# Substitutions in a nanobody against ribosomal protein bS18

The target is small ribosomal subunit protein bS18 from the PVC group of bacteria.

Target sequence: MSTKGKSSRGKARRRGLRIAEQLGEIDYRDVELLKKFTTESGKILPQRITGVTAKQQRQIKRAIRRARVMGLLP

Starting nanobody, numbered sequentially along the chain: QVQLVESGGGLVQAGGSLRLSCAASGFTDNTDSMYWYRQAPGKEREWVAAISKTSSYTRYADSVKGRFTISRDNAKNTVYLQMNSLKPEDTAVYYCNVFLSDSGGIIDAYWGQGTQVTVSA

Co-folded model of the target and the binder:
């Protein structure tokens, strides 16, 4: 069920769209975005949890690994 | 109660400039990147620019490099898009966007309602 009818969230938010459809470019320097795809301990979340496409999951993994090499992530 | 409100759109002649603003509210001290997207009639929404919380990282779509500049004022929780040398193909609804995690770790995308930019030949 969509909750779009509830005024407290306003029209600025679009629920019900999958994150895969809304996720744009994945760049290793965008640390704030990459952290959202890791656990508190820094482990990369599996695709079934992230809900992204297989292609996006590979892009996230590559970006996180590259960020670790560059010292941007632990 | 996350809210993103875009403003600054309008009608401008080719070669002109506009400055878009995105005022954000309802989320706290979390360091989050913010983004501009646009959607032209009959086309899919496309990414335009990204900026990190501290502005240490900015990135632009190839179609706007050298013409558009993203910036932010964290005291006002506002992100800007300075658009110079506008072309008719820049005509679109422009949206700002942020990805936030809730307390359960679910990642949601938040979008403003958009602001129309129209560039006349």
């Amino acid at each position: 069920m969509s909750t779009k009818g509830k005024s407290s969230r306003g029209k600025a938010r679009r629920r019900g769209l999958r994150i895969a459809e809304q996720l744009g470019e994945i760049d290793y320097r965008d640390v704030e975005l990459l952290k959202k795809f890791t656990t508190e301990s820094g482990k990369i979340l599996p695709q079934r949890i992230t809900g992204v496409t297989a292609k996006q999951q590979r892009q996230i993994k590559r970006a996180i690994r590259r960020a670790r090499v560059m010292g941007l992530l632990p | 109660q996350v809210q993103l409100v875009e403003s600054g759109g309008g009608l401008v002649q080719a070669g002109g400039s506009l400055r878009l603003s995105c005022a954000a509210s309802g989320f706290t001290d979390n360091t989050d990147s913010m983004y501009w997207y646009r959607q032209a009639p009959g086309k899919e929404r496309e990414w335009v620019a990204a900026i990190s919380k501290t502005s240490s990282y900015t990135r632009y779509a190839d179609s706007v490099k050298g013409r558009f500049t993203i910036s932010r004022d964290n005291a006002k929780n506002t992100v800007y898009l300075q658009m110079n040398s506008l072309k008719p193909e820049d005509t679109a609804v422009y949206y700002c966007n942020v990805f936030l995690s809730d307390s359960g770790g679910i990642i949601d995308a938040y979008w403003g309602q958009g602001t129309q930019v129209t560039v006349s030949a």

All structures and binding outcomes here are predicted by computation, not measured.

1. The first step pairs T31→I in the binder's CDR1 with L100→S in CDR3. The original residues only graze target E32 and K36, respectively. Predicted affinity is much lower, and the starting design remains the incumbent. The variant has no reliable bound structure, which two such faint contacts do not explain.

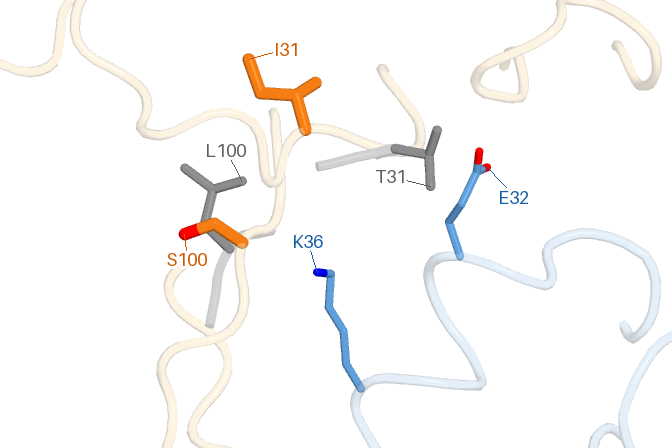
T31→I and L100→S are overlaid on the earlier pose, with old side chains in gray, new ones in orange, and target E32 and K36 in blue. Here and below, any dashes link polar atoms that lie close in one sampled model; the text counts only contacts that most of the models share.

2. K53→S replaces a CDR2 lysine that hydrogen bonds to target E32 through its backbone. Predicted affinity is higher, making this the incumbent. Serine keeps that bond and adds one from its side chain, while the backbone of binder S33 also engages E32. A short hydroxyl group probably fits this nearby carboxylate better than a long lysine does.

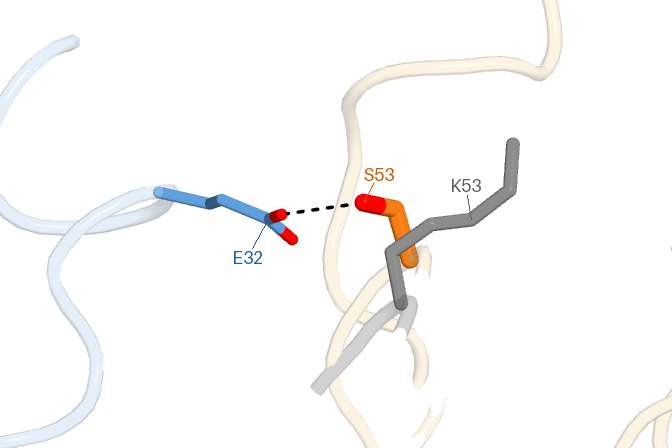
K53→S is shown beside target E32.

3. S53→Q lengthens the residue bonded to target E32, and F99→Y alters a CDR3 ring nestled among target I19, Q22, L23, L33 and K36. The pair has much lower predicted affinity and no convincing placement. Glutamine may be too long, or the tyrosine hydroxyl may be unwelcome in a largely nonpolar pocket.

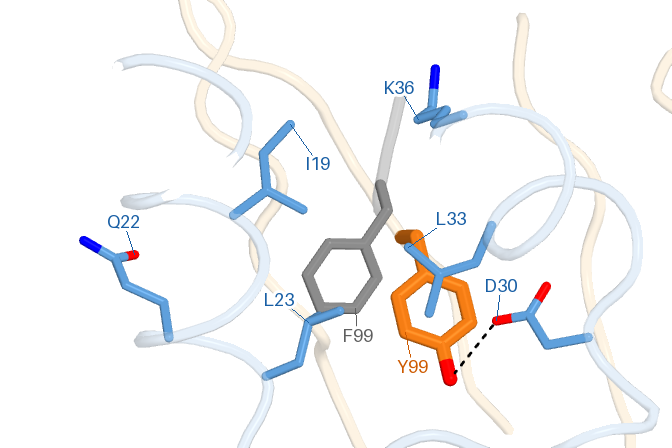
F99→Y is shown among target I19, Q22, L23, L33 and K36.

4. D32→N neutralizes a CDR1 residue salt-bridged to target K36, while D108→Y replaces a CDR3 residue that brushes target R14 and L17. Predicted affinity rises, and both substitutions are kept. In a shifted pose, N32 hydrogen bonds to K36 and Y108 lies against target G16 and R18. Binder A109 gains a backbone bond with target L17, and binder Y110 settles against target R15 and G16. This closer fit along the target loop may explain the gain, though neither substitution is tested alone.

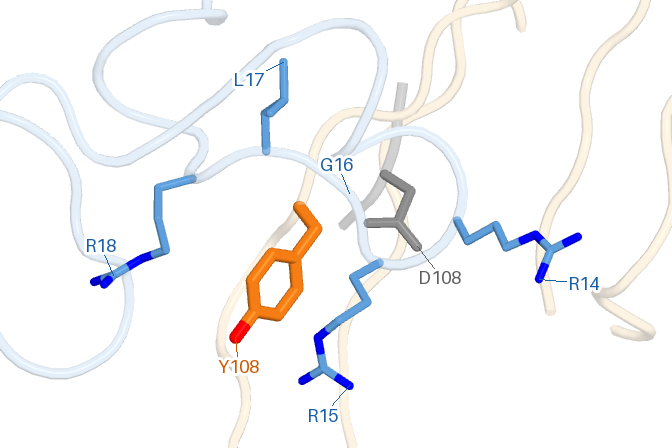
D108→Y is shown along target residues R14 to R18.

5. Two CDR3 substitutions come together: G105→I, at a glycine skimming target I49, and Y110→D, at a ring resting on target R14, R15 and G16. Predicted affinity falls sharply. The binder moves, neither new residue holds a contact, and binder F99 and I107 lose their packing against target K36. Aspartate might seem suited to an arginine-rich loop, but here it does not replace the ring's contacts.

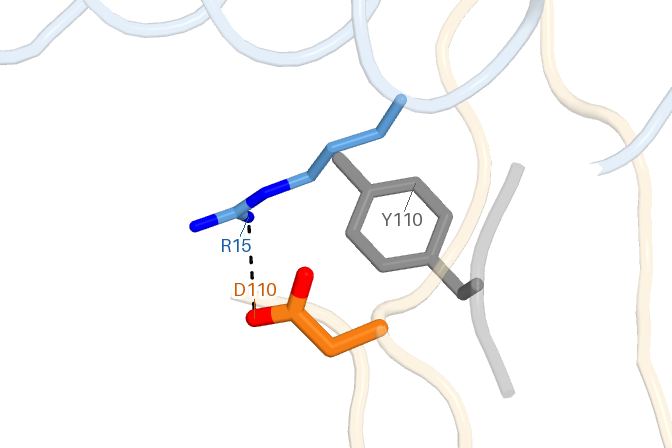
Y110→D is shown near target R15, with the old binder overlaid on the new pose.

6. S101→D changes a CDR3 serine at the fringe of target K36, and I107→W enlarges a side chain touching target I19, K36 and F37. The result is much lower predicted affinity. Tryptophan bonds to the K36 backbone but loses F37, and D101 finds no steady partner. The pose shifts and binder A109 loses its bond with target L17, possibly because the bulky ring displaces CDR3.

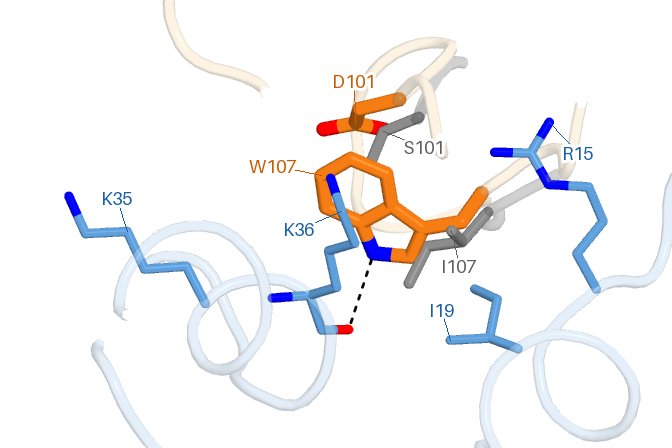
I107→W and S101→D are shown in the new pose with target R15, I19, K35 and K36.

7. Y35→F removes a CDR1 hydroxyl bonded to target D30, and Y108→N removes the ring lying on target G16 and R18. Predicted affinity is far lower, with no dependable pose. Each substitution takes away an interacting group, so either could be responsible.

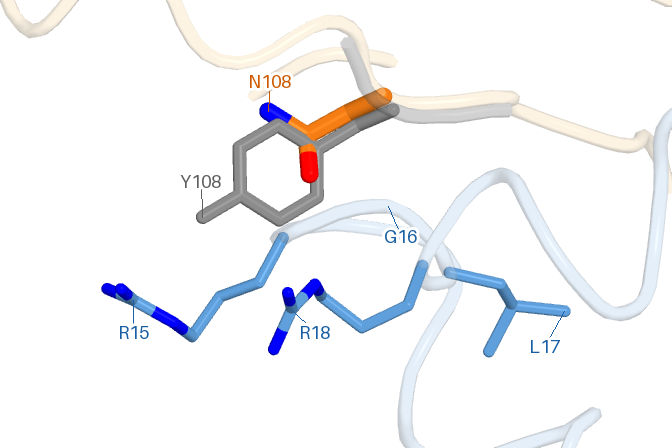
Y108→N is overlaid on the earlier pose beside target residues R15 to R18.

8. N32→D restores the starting aspartate where asparagine hydrogen bonds to target K36, and S103→G changes a CDR3 residue with no lasting target contact. Predicted affinity is lower. The salt bridge to K36 returns, while G103 still holds no contact. The contacts do not explain the loss, though glycine may loosen the loop, or the aspartate may be costly to strip of water.

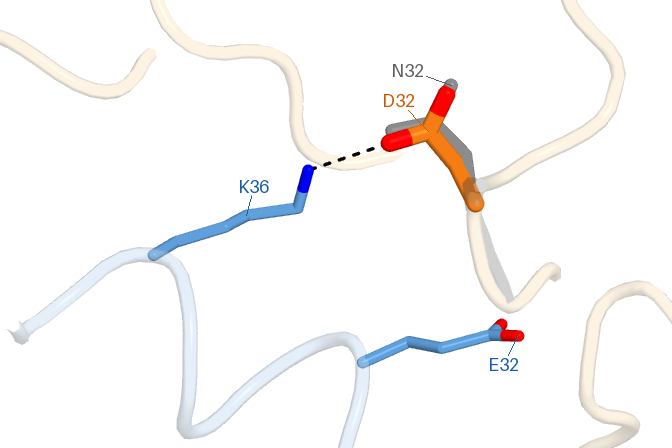
N32→D is shown with target E32 and K36.

9. Y35→F now comes alone, deleting just the hydroxyl that bonds to target D30. Predicted affinity drops steeply, and the binder cannot be placed with confidence. That hydrogen bond appears to be an anchor, and its loss would be enough to account for step 7.

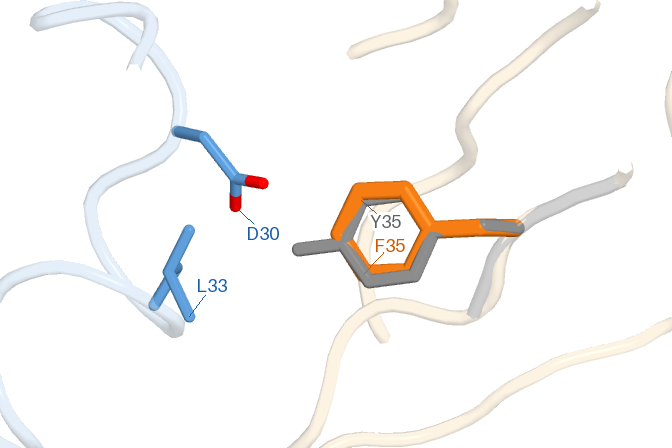
Y35→F is overlaid on the earlier pose near target D30 and L33.

10. R59→T replaces a CDR2 arginine salt-bridged to target D27 but close to the like charge of target R29. With it, Y110→G strips the ring from target R14, R15 and G16. Much lower predicted affinity follows. T59 has no steady partner, the G110 backbone bonds to target Q22, and the repositioned binder loses its backbone bond to target L17. Any relief from repulsion seems outweighed by the lost contacts.

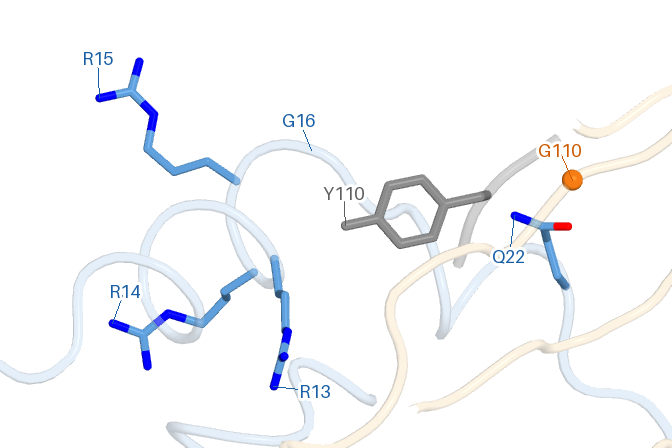
Y110→G is shown with target residues R13 to G16 and Q22.

11. S33→D changes a CDR1 serine that hydrogen bonds to both target D30 and E32. Predicted affinity is much lower, and no trustworthy pose emerges. The likely cause is electrostatic: a hydrogen bond donor between two carboxylates has become a third negative charge.

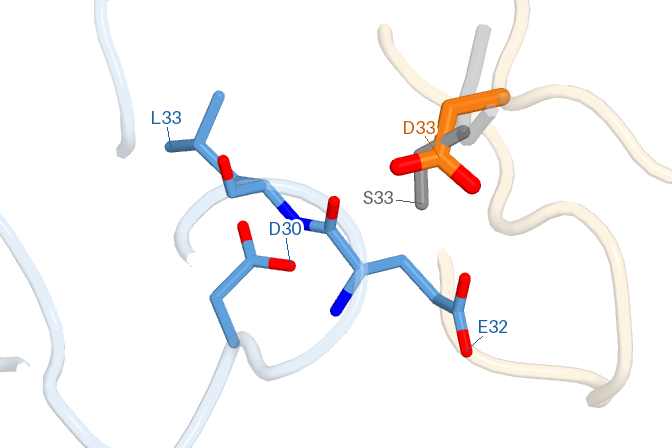
S33→D is shown with target D30, E32 and L33.

12. A109→N enlarges a CDR3 alanine that sits against target Q22 and shares a backbone bond with target L17. This gives far lower predicted affinity. Asparagine only skims target L17, R18, I19 and Q22, and binder F99 also loses Q22. A small side chain is probably what lets the two backbones meet.

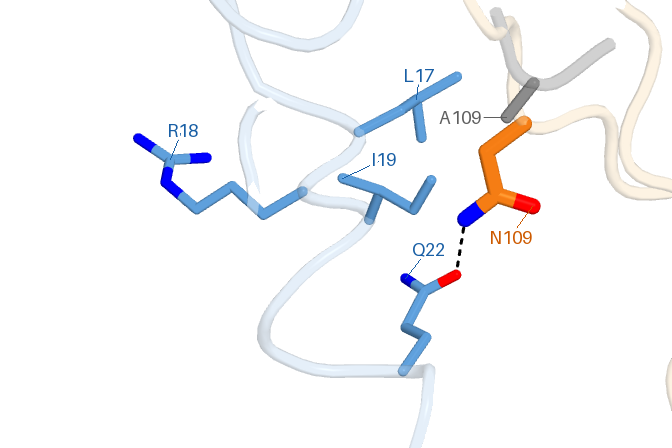
A109→N is shown among target L17, R18, I19 and Q22.

13. S33→N swaps the hydroxyl bonded to target D30 and E32 for an amide, while I107→F puts a ring where isoleucine meets target I19, K36 and F37. Predicted affinity is again much lower, and the pose is uncertain. Both replacements are larger, so crowding at either site is plausible.

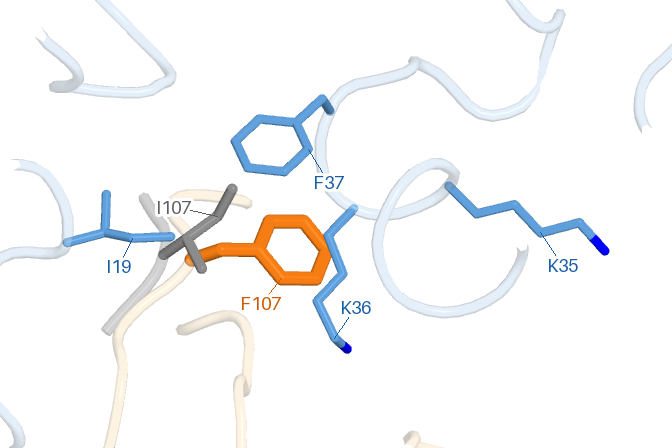
I107→F is overlaid on the earlier pose near target I19, K35, K36 and F37.

14. T31→S trims a residue lightly touching target E32, and Y35→K replaces the tyrosine bonded to target D30. Predicted affinity ends up far below the incumbent's. S31 stays peripheral, and lysine forms a salt bridge with D30, but binder S33 loses a hydrogen bond to E32. Together with step 9, this suggests that position 35 needs both the hydroxyl and the rigid ring that positions it.

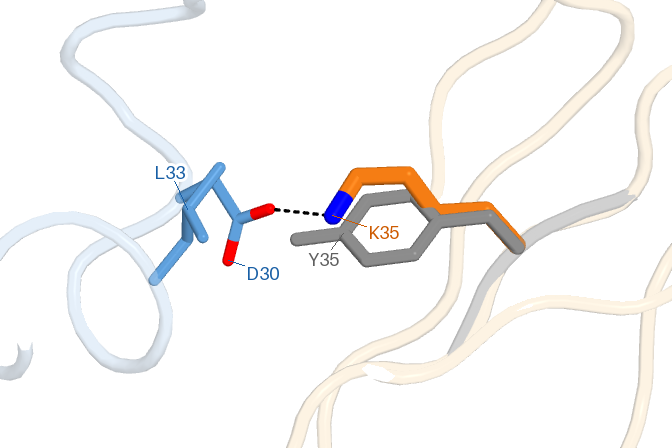
Y35→K is shown in the new pose with target D30 and L33.

15. S33→T adds a methyl group to the serine bonded to target D30 and E32, and I106→A shortens a CDR3 residue that grazes target R18 and I49. Predicted affinity is higher, and both join the incumbent. Threonine keeps the hydrogen bonds and also presses against D30. A106 forms a backbone bond with target I49, and binder I107 forms another with target T50. The smaller alanine may let CDR3 approach more closely, but either substitution could supply the gain.

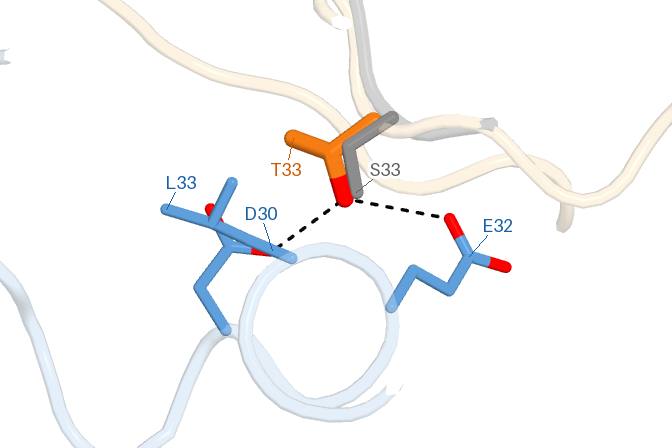
S33→T is shown with target D30, E32 and L33.

16. Y57→H changes a CDR2 ring that bonds to target D27 and covers D27, R29 and D30. Alongside it, Y110→S removes the ring on target R15 and G16. Predicted affinity is much lower. Histidine keeps the bond but packs only against R29, serine holds no contact, and the pose shifts. Lost aromatic surface at either site is a likely cause.

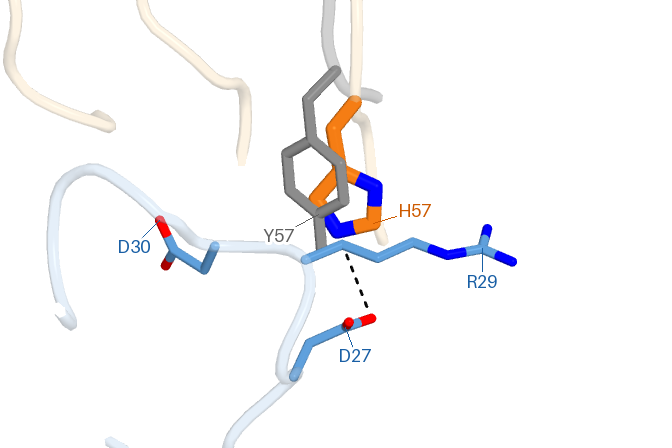
Y57→H is shown with target D27, R29 and D30.

17. T33→D replaces the hydroxyl between target D30 and E32, and I107→M replaces the branched side chain against target I19, K36, F37 and T50. Predicted affinity falls a long way, leaving no credible pose. Charge repulsion, as proposed in step 11, could explain this by itself, so little can be concluded about methionine.

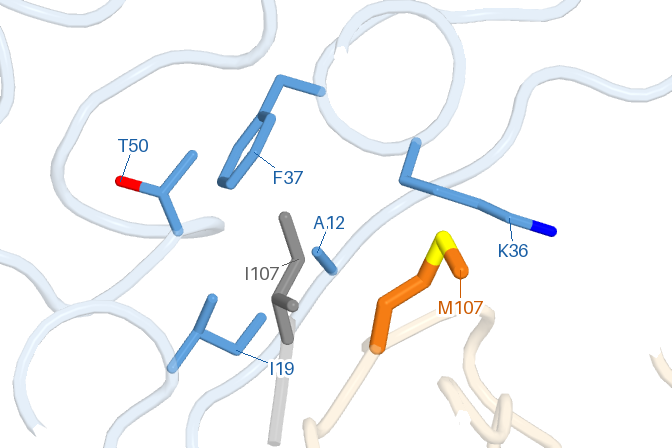
I107→M is shown among target A12, I19, K36, F37 and T50.

18. F99→L shrinks the side chain touching target I19, Q22, L23, L33 and K36. Predicted affinity comes out lower. Leucine keeps I19 and K36, including the backbone hydrogen bond, but no longer reaches Q22, L23 or L33. It is suitably nonpolar but apparently too small to fill the pocket.

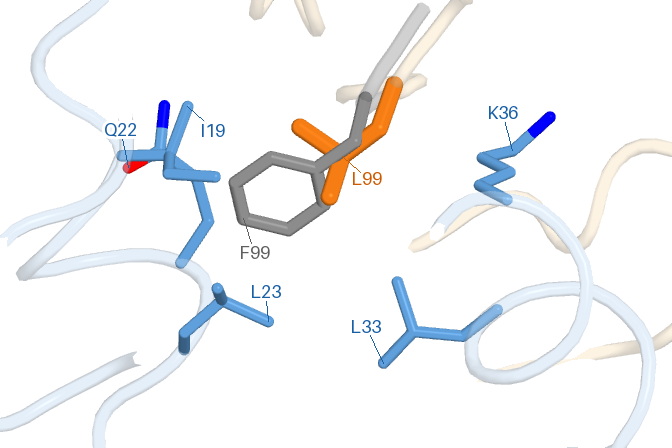
F99→L is shown among target I19, Q22, L23, L33 and K36.

19. N32→Y puts a large ring in place of the amide bonded to target K36. The variant has much lower predicted affinity. Tyrosine loses that bond and merely brushes target E32. As the pose shifts, binder F99 loses target L23 and binder A106 loses its bond to target I49, suggesting that bulk in CDR1 can unsettle CDR3 too.

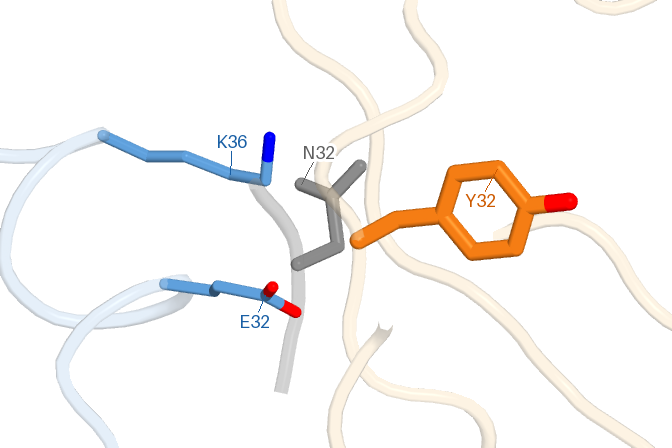
N32→Y is shown with target E32 and K36.

The best design overall is the incumbent from step 15. It carries D32→N, S33→T, K53→S, I106→A and D108→Y, and has a confidently modelled interface and much higher predicted affinity than the start.

Final sequence: QVQLVESGGGLVQAGGSLRLSCAASGFTDNTNTMYWYRQAPGKEREWVAAISSTSSYTRYADSVKGRFTISRDNAKNTVYLQMNSLKPEDTAVYYCNVFLSDSGGAIYAYWGQGTQVTVSA

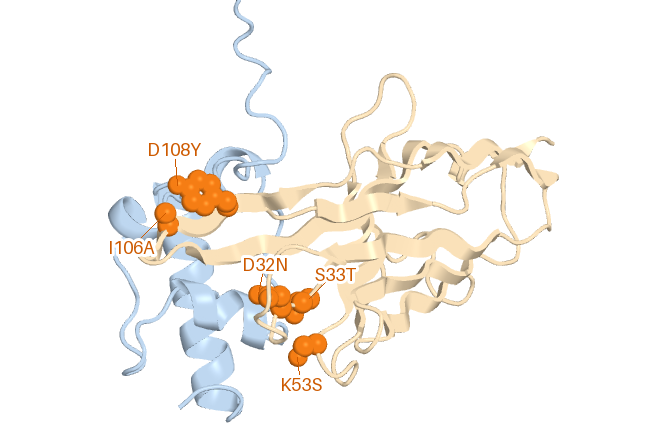
The final complex is shown with the target in pale blue, the binder in pale orange, and side chains that differ from the start as orange spheres.

Against the target's acidic patch of D27, D30 and E32, the predictions favor hydroxyl groups at binder T33, Y35, S53 and Y57, with a salt bridge from R59. Beside target K36, they lean toward a compact, neutral amide at binder position 32. The nonpolar surface around target I19, L33 and F37 is best served by binder F99 and I107. Small residues at binder positions 106 and 109 appear to allow backbone pairing, while rings at 108 and 110 cover the target loop around G16.

The predictions argue against negative charge at binder position 33, losing the hydroxyl at 35, shrinking 99, and adding bulk at 32 or 109. With less certainty, since these substitutions come only in pairs, they also disfavor adding a ring at 107 or removing the one at 110. Variants that trade a neutral hydrogen bond for a salt bridge at 32 or 35 have lower predicted affinity, so fit seems to matter more here than simply matching charges.